# Substitutions in a nanobody against ribosomal silencing factor RsfS

The target is ribosomal silencing factor RsfS from Acanthopleuribacteraceae: MHTEELLQFVISIAEEFKAVDLKTLHITEKCSFTDYFVIMTGTSTTHIQSIAEEITLRCKKAGHRPTDVEGMSKGEWTLIDFGDVVVHIFSAEKREFYNLEEIWKQIEAPDLDRELAVGQQVAER

The starting nanobody, numbered sequentially along its chain: QVQLQESGGGLVQAGGSLRLSCAASGSVPIPLPVTWYRQAPGKQREWVATMFPGTVLLYASSVEGRFTLSRDNAKNTVYLQMNSLKPEDTAVYYCNLFIGNTNYWGQGTQVTVSS

In silico complex, binder last:
Amino acid sequence: MHTEELLQFVISIAEEFKAVDLKTLHITEKCSFTDYFVIMTGTSTTHIQSIAEEITLRCKKAGHRPTDVEGMSKGEWTLIDFGDVVVHIFSAEKREFYNLEEIWKQIEAPDLDRELAVGQQVAER
Amino acid sequence: QVQLQESGGGLVQAGGSLRLSCAASGSVPIPLPVTWYRQAPGKQREWVATMFPGTVLLYASSVEGRFTLSRDNAKNTVYLQMNSLKPEDTAVYYCNLFIGNTNYWGQGTQVTVSS
Repeated sequence: MHTEELLQFVISIAEEFKAVDLKTLHITEKCSFTDYFVIMTGTSTTHIQSIAEEITLRCKKAGHRPTDVEGMSKGEWTLIDFGDVVVHIFSAEKREFYNLEEIWKQIEAPDLDRELAVGQQVAER
Repeated sequence: QVQLQESGGGLVQAGGSLRLSCAASGSVPIPLPVTWYRQAPGKQREWVATMFPGTVLLYASSVEGRFTLSRDNAKNTVYLQMNSLKPEDTAVYYCNLFIGNTNYWGQGTQVTVSS
């Protein structure tokens, strides 16, 4: 299964199981190993675990074994690593705390305080 | 209430190696989500590598294959092993921790690669 097919398969499973606020980050521009992060919210420990179990099970049946699965037992943040596609299933609290979307945004657009101030005029008359 | 301290910088000949450390203190998560940036004089800060929460490691293409992230959770420390160093790697290296929508920065450590 090609990376795009795996991505869409993961998304379809997550949507069937009512994952909340699913987002896809395209990582390829700055990284040579992983093409996508898929980030979503589950509404309970059981919900997070159910989404992760179904993604893992159906992807294995389709010939895609994850290389790593982390955090399944706690059900606050579960990671499923397929290599090209990495799936993150968070509780709302953990998603906000780690905020991977913002980490990636900062990596993509270097808006670090020092260089942002140098590259843009601070309001000065 | 998080504090970061980089160490391990110095002067090294091209082709040499250094290991940088980013030690975190305070209320830090495990795993420790650390990003390394570097900044050469007169240039913008550039991304080097990120250890995302979990075991996912990403590297900028300019350093991939030469730099390796690792961590020691007991010491709340992330390491950046830098091999096959080039003069272009000369910069101040900063570690960053982004949690709770707040950026925490270390003071930086100078790496100078001479030819």

Every structure and binding outcome here is a computed prediction, and none has been measured.

Mutant 1. P29Y/N103L changes the binder's P29, which lies against target F97 and Y98 from CDR1, and N103, which grazes target Q106 from CDR3. When it comes to this pair, predicted binding gets much worse, and the starting design remains the parent. Neither new side chain holds a contact, and the binder shifts, pulling its P31 off target W77. Either substitution could be responsible.

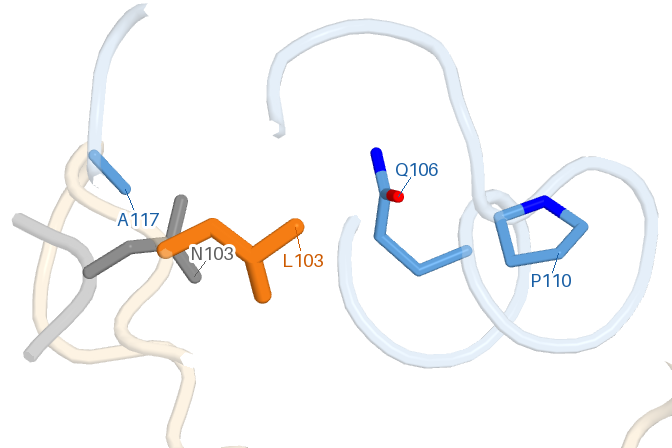
N103L near target Q106 and P110, with the old side chain gray, the new one orange and target residues blue. In every panel, a dashed line is a polar contact in that particular model; the text follows the consensus of the predictions, so the two can differ.

Mutant 2. L58K/N103W replaces the binder's CDR2 leucine, which rests on target C31 and W104, along with N103. Were the binder to take on both, the predicted result would be a loss of binding, so neither is kept. K58 forms a salt bridge with target D35, and W103 meets Q106. An exposed ion pair may be poor payment for lost hydrophobic packing, though the tryptophan could share the blame.

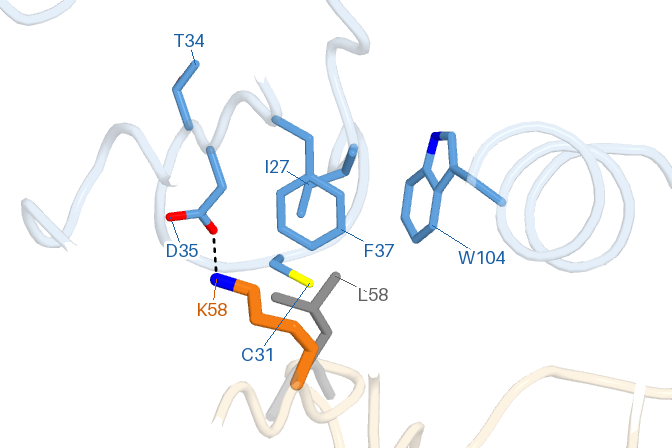
L58K with target C31, D35 and W104.

Mutant 3. F98Y adds a hydroxyl to the binder's CDR3 ring that lies along target N99, E102, I103 and Q106. Under this substitution, the modelled interface is neither stronger nor weaker, and the parent stands. The tyrosine keeps all but Q106, suggesting that the ring does the work.

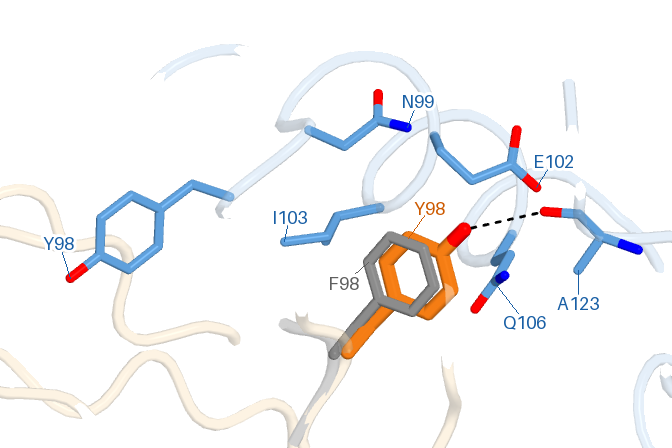
F98Y with target N99, E102, I103 and Q106.

Mutant 4. L58F/I99F puts rings in place of the binder's L58, on target C31 and W104, and I99, on target F97. The pair sharply lowers predicted affinity and is discarded. F58 moves to target F37, F99 only brushes F97, and the shifted binder loses a hydrogen bond from its T55 to target E70. The ring may be too bulky at 58, but this mutant cannot separate the two effects.

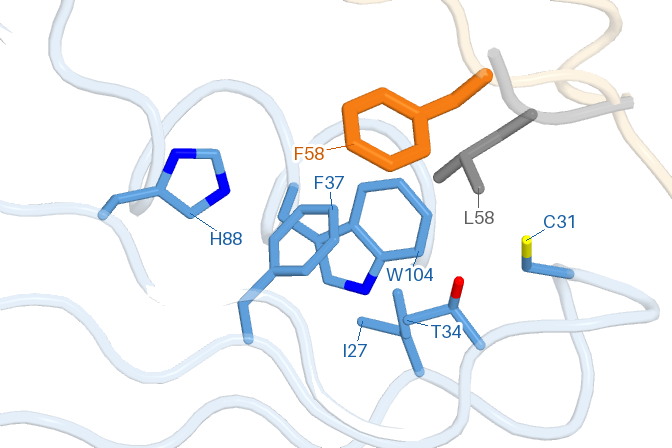
L58F with target C31, F37 and W104.

Mutant 5. T55N alters the binder's CDR2 threonine, which hydrogen-bonds to target D68 and E70. The predicted binding call is essentially no change, so threonine stays. N55 finds no stable partner. Those bonds may be worth little overall, since exposed polar groups can bond to water instead.

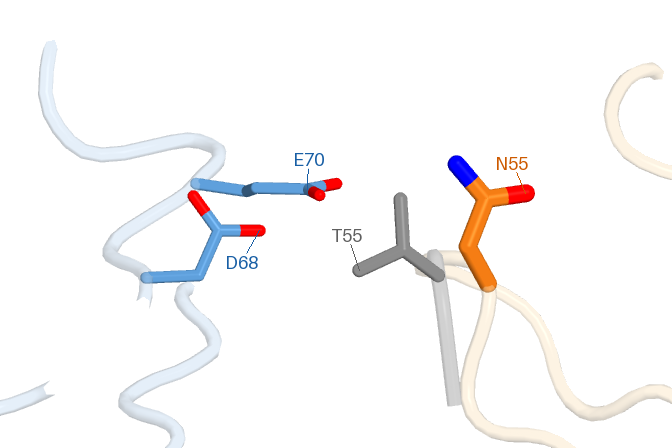
T55N with target D68 and E70.

Mutant 6. L58N changes only the binder's leucine against target C31 and W104. Given this substitution, the model would expect diminished binding, and the parent is retained. N58 touches C31 but loses W104. Asparagine is close to leucine in size, so its polarity is the likely problem on this nonpolar patch.

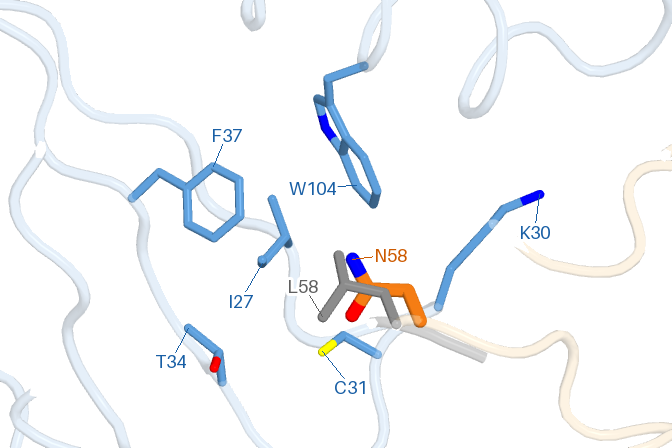
L58N with target C31, F37 and W104.

Mutant 7. P53Y replaces the binder's CDR2 proline, which sits against target W77, Y98 and L100. Here predicted binding gets better, and the mutant becomes the parent. Y53 lies against target E70, W77 and L79 and hydrogen-bonds to the W77 backbone, while the binder's I30 and P31 gain backbone hydrogen bonds to target Y98. Together these plausibly outweigh a lost bond from binder T55 to E70.

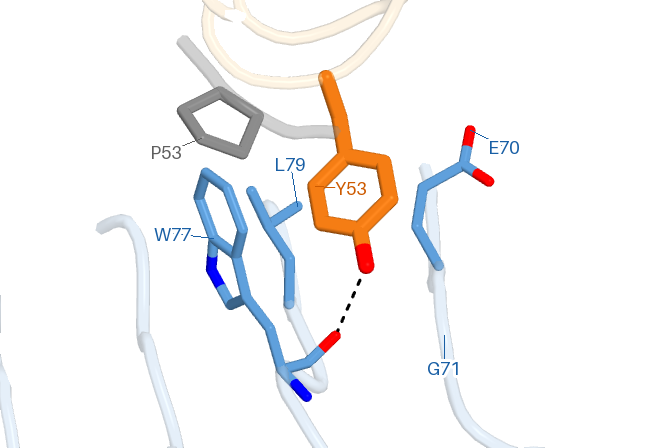
P53Y, with the old binder laid onto the new pose, beside target E70, W77 and L79.

Mutant 8. Y53F/N103F removes the hydroxyl from the binder's Y53, which bonds to the target W77 backbone, and enlarges N103, which skims target Q106 and Q120. Taking on both would mean a predicted loss of binding, so the parent stays. F53 loses the bond and settles among target W77, F90, Y98 and L100 as the pose shifts, while F103 meets Q106. The hydroxyl may hold the ring in place, though N103F clouds that reading.

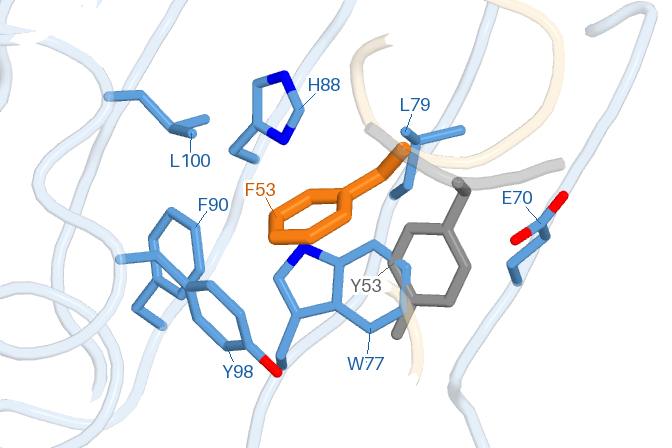
Y53F with target W77, F90, Y98 and L100.

Mutant 9. V56F enlarges the binder's CDR2 valine, which touches target strand residues L79, D81 and V86. The modelled interface comes out about as strong as before, and valine remains. F56 adds target F37, but the binder shifts and CDR1 loses contacts with target W77 and Y98. The gains and losses appear to cancel.

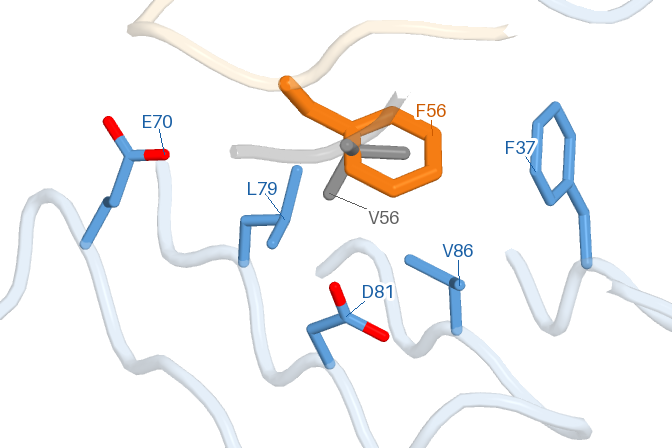
V56F with target F37, L79, D81 and V86.

Mutant 10. L58Q swaps out the binder's leucine, which in this parent nestles against target I27, C31 and F37. This greatly lowers predicted affinity and is dropped. Q58 hydrogen-bonds to target T34 but gives up the packing, and the binder's F52, T55 and V56 lose contacts too. Leucine probably helps seat the whole loop.

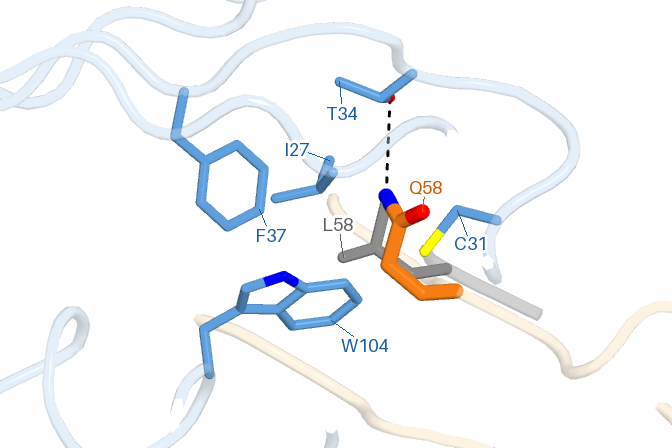
L58Q with target I27, C31, T34 and F37.

Mutant 11. P31M/L58K changes that same leucine and the binder's CDR1 P31, which touches target W77 and Y98 and bonds to Y98 through its backbone. The predicted call is a large loss, leaving the parent in place. The binder docks differently, with M31 on target E70, W77 and L79, and K58 on target K30. This fits a need for leucine at 58, although losing the rigid proline may also matter.

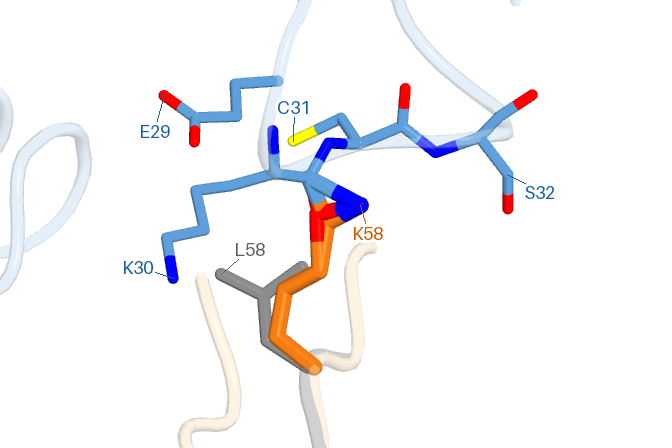
L58K, with the old binder laid onto the new pose, beside target K30, C31 and S32.

Mutant 12. V56L/I99F enlarges the binder's V56, on target L79, D81 and V86, and I99, on target F97 and Y98. Given both, the model would expect improved binding, and this is the new parent. L56 trades the charged D81 for F37, and F99 rests on F97 alone. A better hydrophobic fit is plausible, though neither substitution can be credited individually. The result also points toward L58F as the trouble in mutant 4.

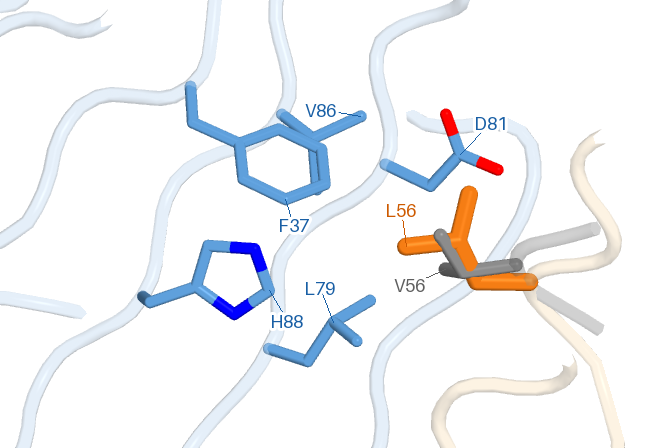
V56L with target F37, L79, D81 and V86.

Mutant 13. Y53P/F98Y reverts the binder's Y53, now on target E70, G71, W77 and L79, and alters its F98, on target N99, E102 and I103. With this pair, predicted binding gets worse, so the parent holds. The new tyrosine keeps the old ring's partners, but P53 reaches only W77. The pose shifts, breaking the backbone bond between binder G100 and target F97. Suspicion falls on Y53P, since F98Y was neutral earlier.

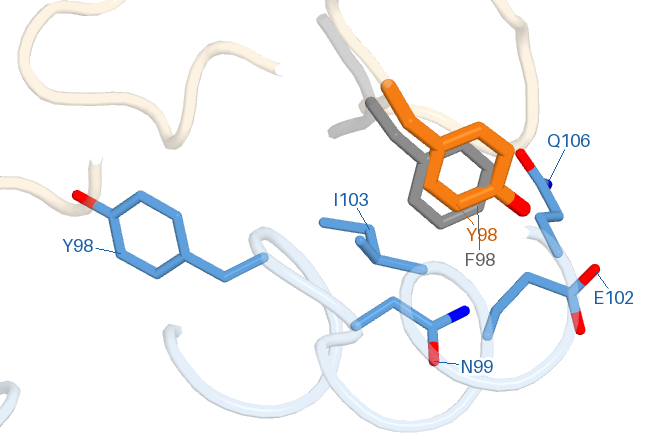
F98Y with target N99, E102 and I103.

Mutant 14. F98Y alone changes the binder's ring on target N99, E102 and I103 in the current parent. Were the binder to adopt it, predicted binding would be about the same, and phenylalanine stays. All those contacts persist, which supports reading the previous loss as a consequence of Y53P.

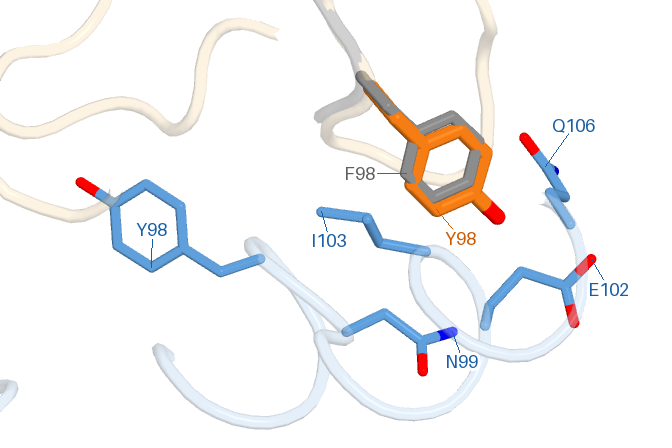
F98Y beside target N99, E102, I103 and Q106.

Mutant 15. P33L/Y53P replaces the binder's CDR1 P33, on target W77, Y98 and I103, and its Y53, on target E70, G71, W77 and L79. Under these substitutions, the modelled interface becomes stronger, and both pass into the new parent. L33 touches only I103 and P53 only W77, but the binder gains backbone hydrogen bonds from T55 to target E70 and from Y59 to target S32. Since Y53P seemed costly before, P33L may let the loops settle differently, although it is not tested alone.

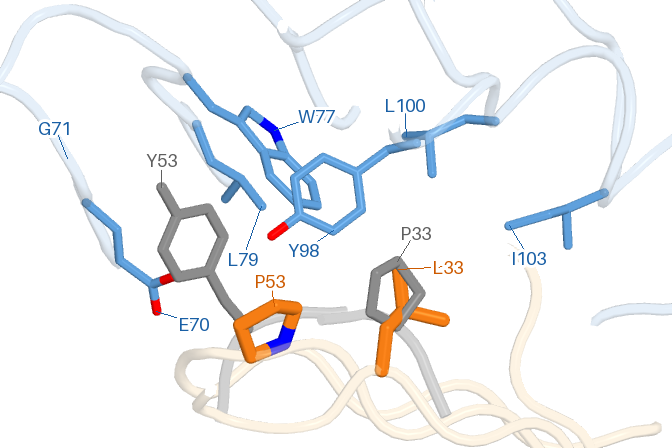
P33L/Y53P with target E70, W77, Y98 and I103.

Mutant 16. G100L adds a side chain to the binder's CDR3 glycine, whose backbone hydrogen-bonds to that of target F97. This leaves predicted affinity about level, and glycine is kept. The leucine preserves the bond and touches F97, but binder F98 loses target N99, perhaps offsetting the gain.

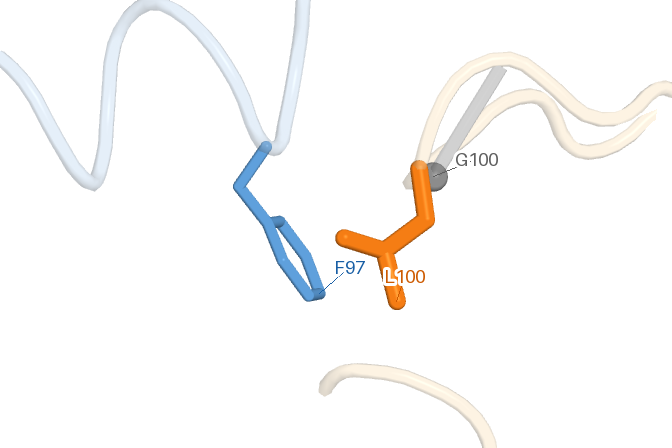
G100L with target F97.

Mutant 17. T35A/F99I trims the binder's CDR1 T35, which grazes target I103, and reverts its F99, on target F97. The predicted call is a loss, so neither is adopted. A35 has no lasting contact, and binder L33 leaves I103. Yet I99 touches both F97 and Y98 of the target, and CDR1 regains bonds to Y98, so the contacts do not readily explain the decline.

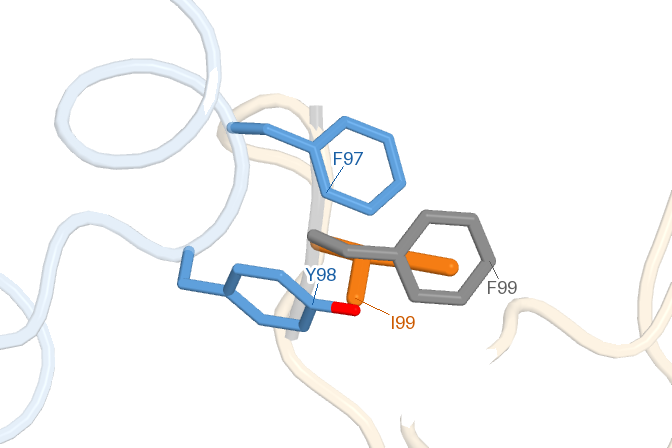
F99I with target F97 and Y98.

The best design is mutant 15, which differs from the start by P33L/V56L/I99F and is predicted to bind far better, with a confidently modelled interface: QVQLQESGGGLVQAGGSLRLSCAASGSVPIPLLVTWYRQAPGKQREWVATMFPGTLLLYASSVEGRFTLSRDNAKNTVYLQMNSLKPEDTAVYYCNLFFGNTNYWGQGTQVTVSS

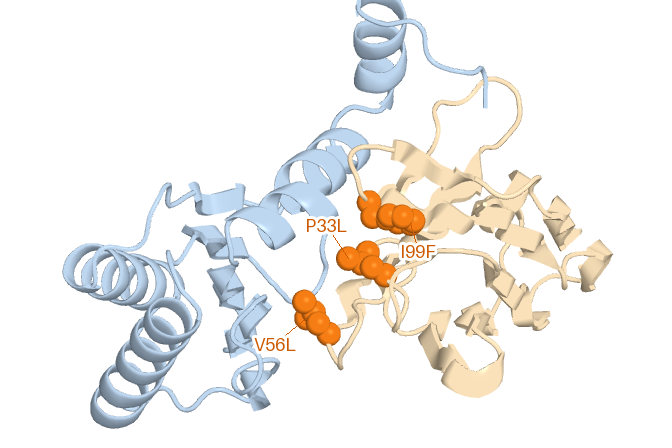
The final complex, with the target pale blue, the binder pale orange and side chains that differ from the start as orange spheres.

The predictions favor a binder that covers this target's nonpolar patches with moderately sized hydrophobic side chains. The clearest preference is leucine at binder position 58, against target C31 and F37, since every mutant that replaces it fares worse. Nearby, binder L56 covers target F37, L79 and V86, F52 meets F37, W77 and L100, and framework W47 lies on K30, C31, W104 and I107.

Along the target's helical face, the predictions favor the combination of binder L33 on target I103 and binder F99 on target F97, with either phenylalanine or tyrosine at binder 98. Position 53 depends on its neighbors: tyrosine is preferred alongside P33, while proline serves with L33. Backbone hydrogen bonds to target K30, S32, E70 and F97 complete the interface.

The predictions argue against polar, charged or probably aromatic residues at binder 58, even when they bring a new hydrogen bond or salt bridge. Large hydrophobic residues at binder 103 appear only in losing pairs, so they merit caution. Added contacts alone are a poor guide, because a gain in one loop often comes with a loss in another.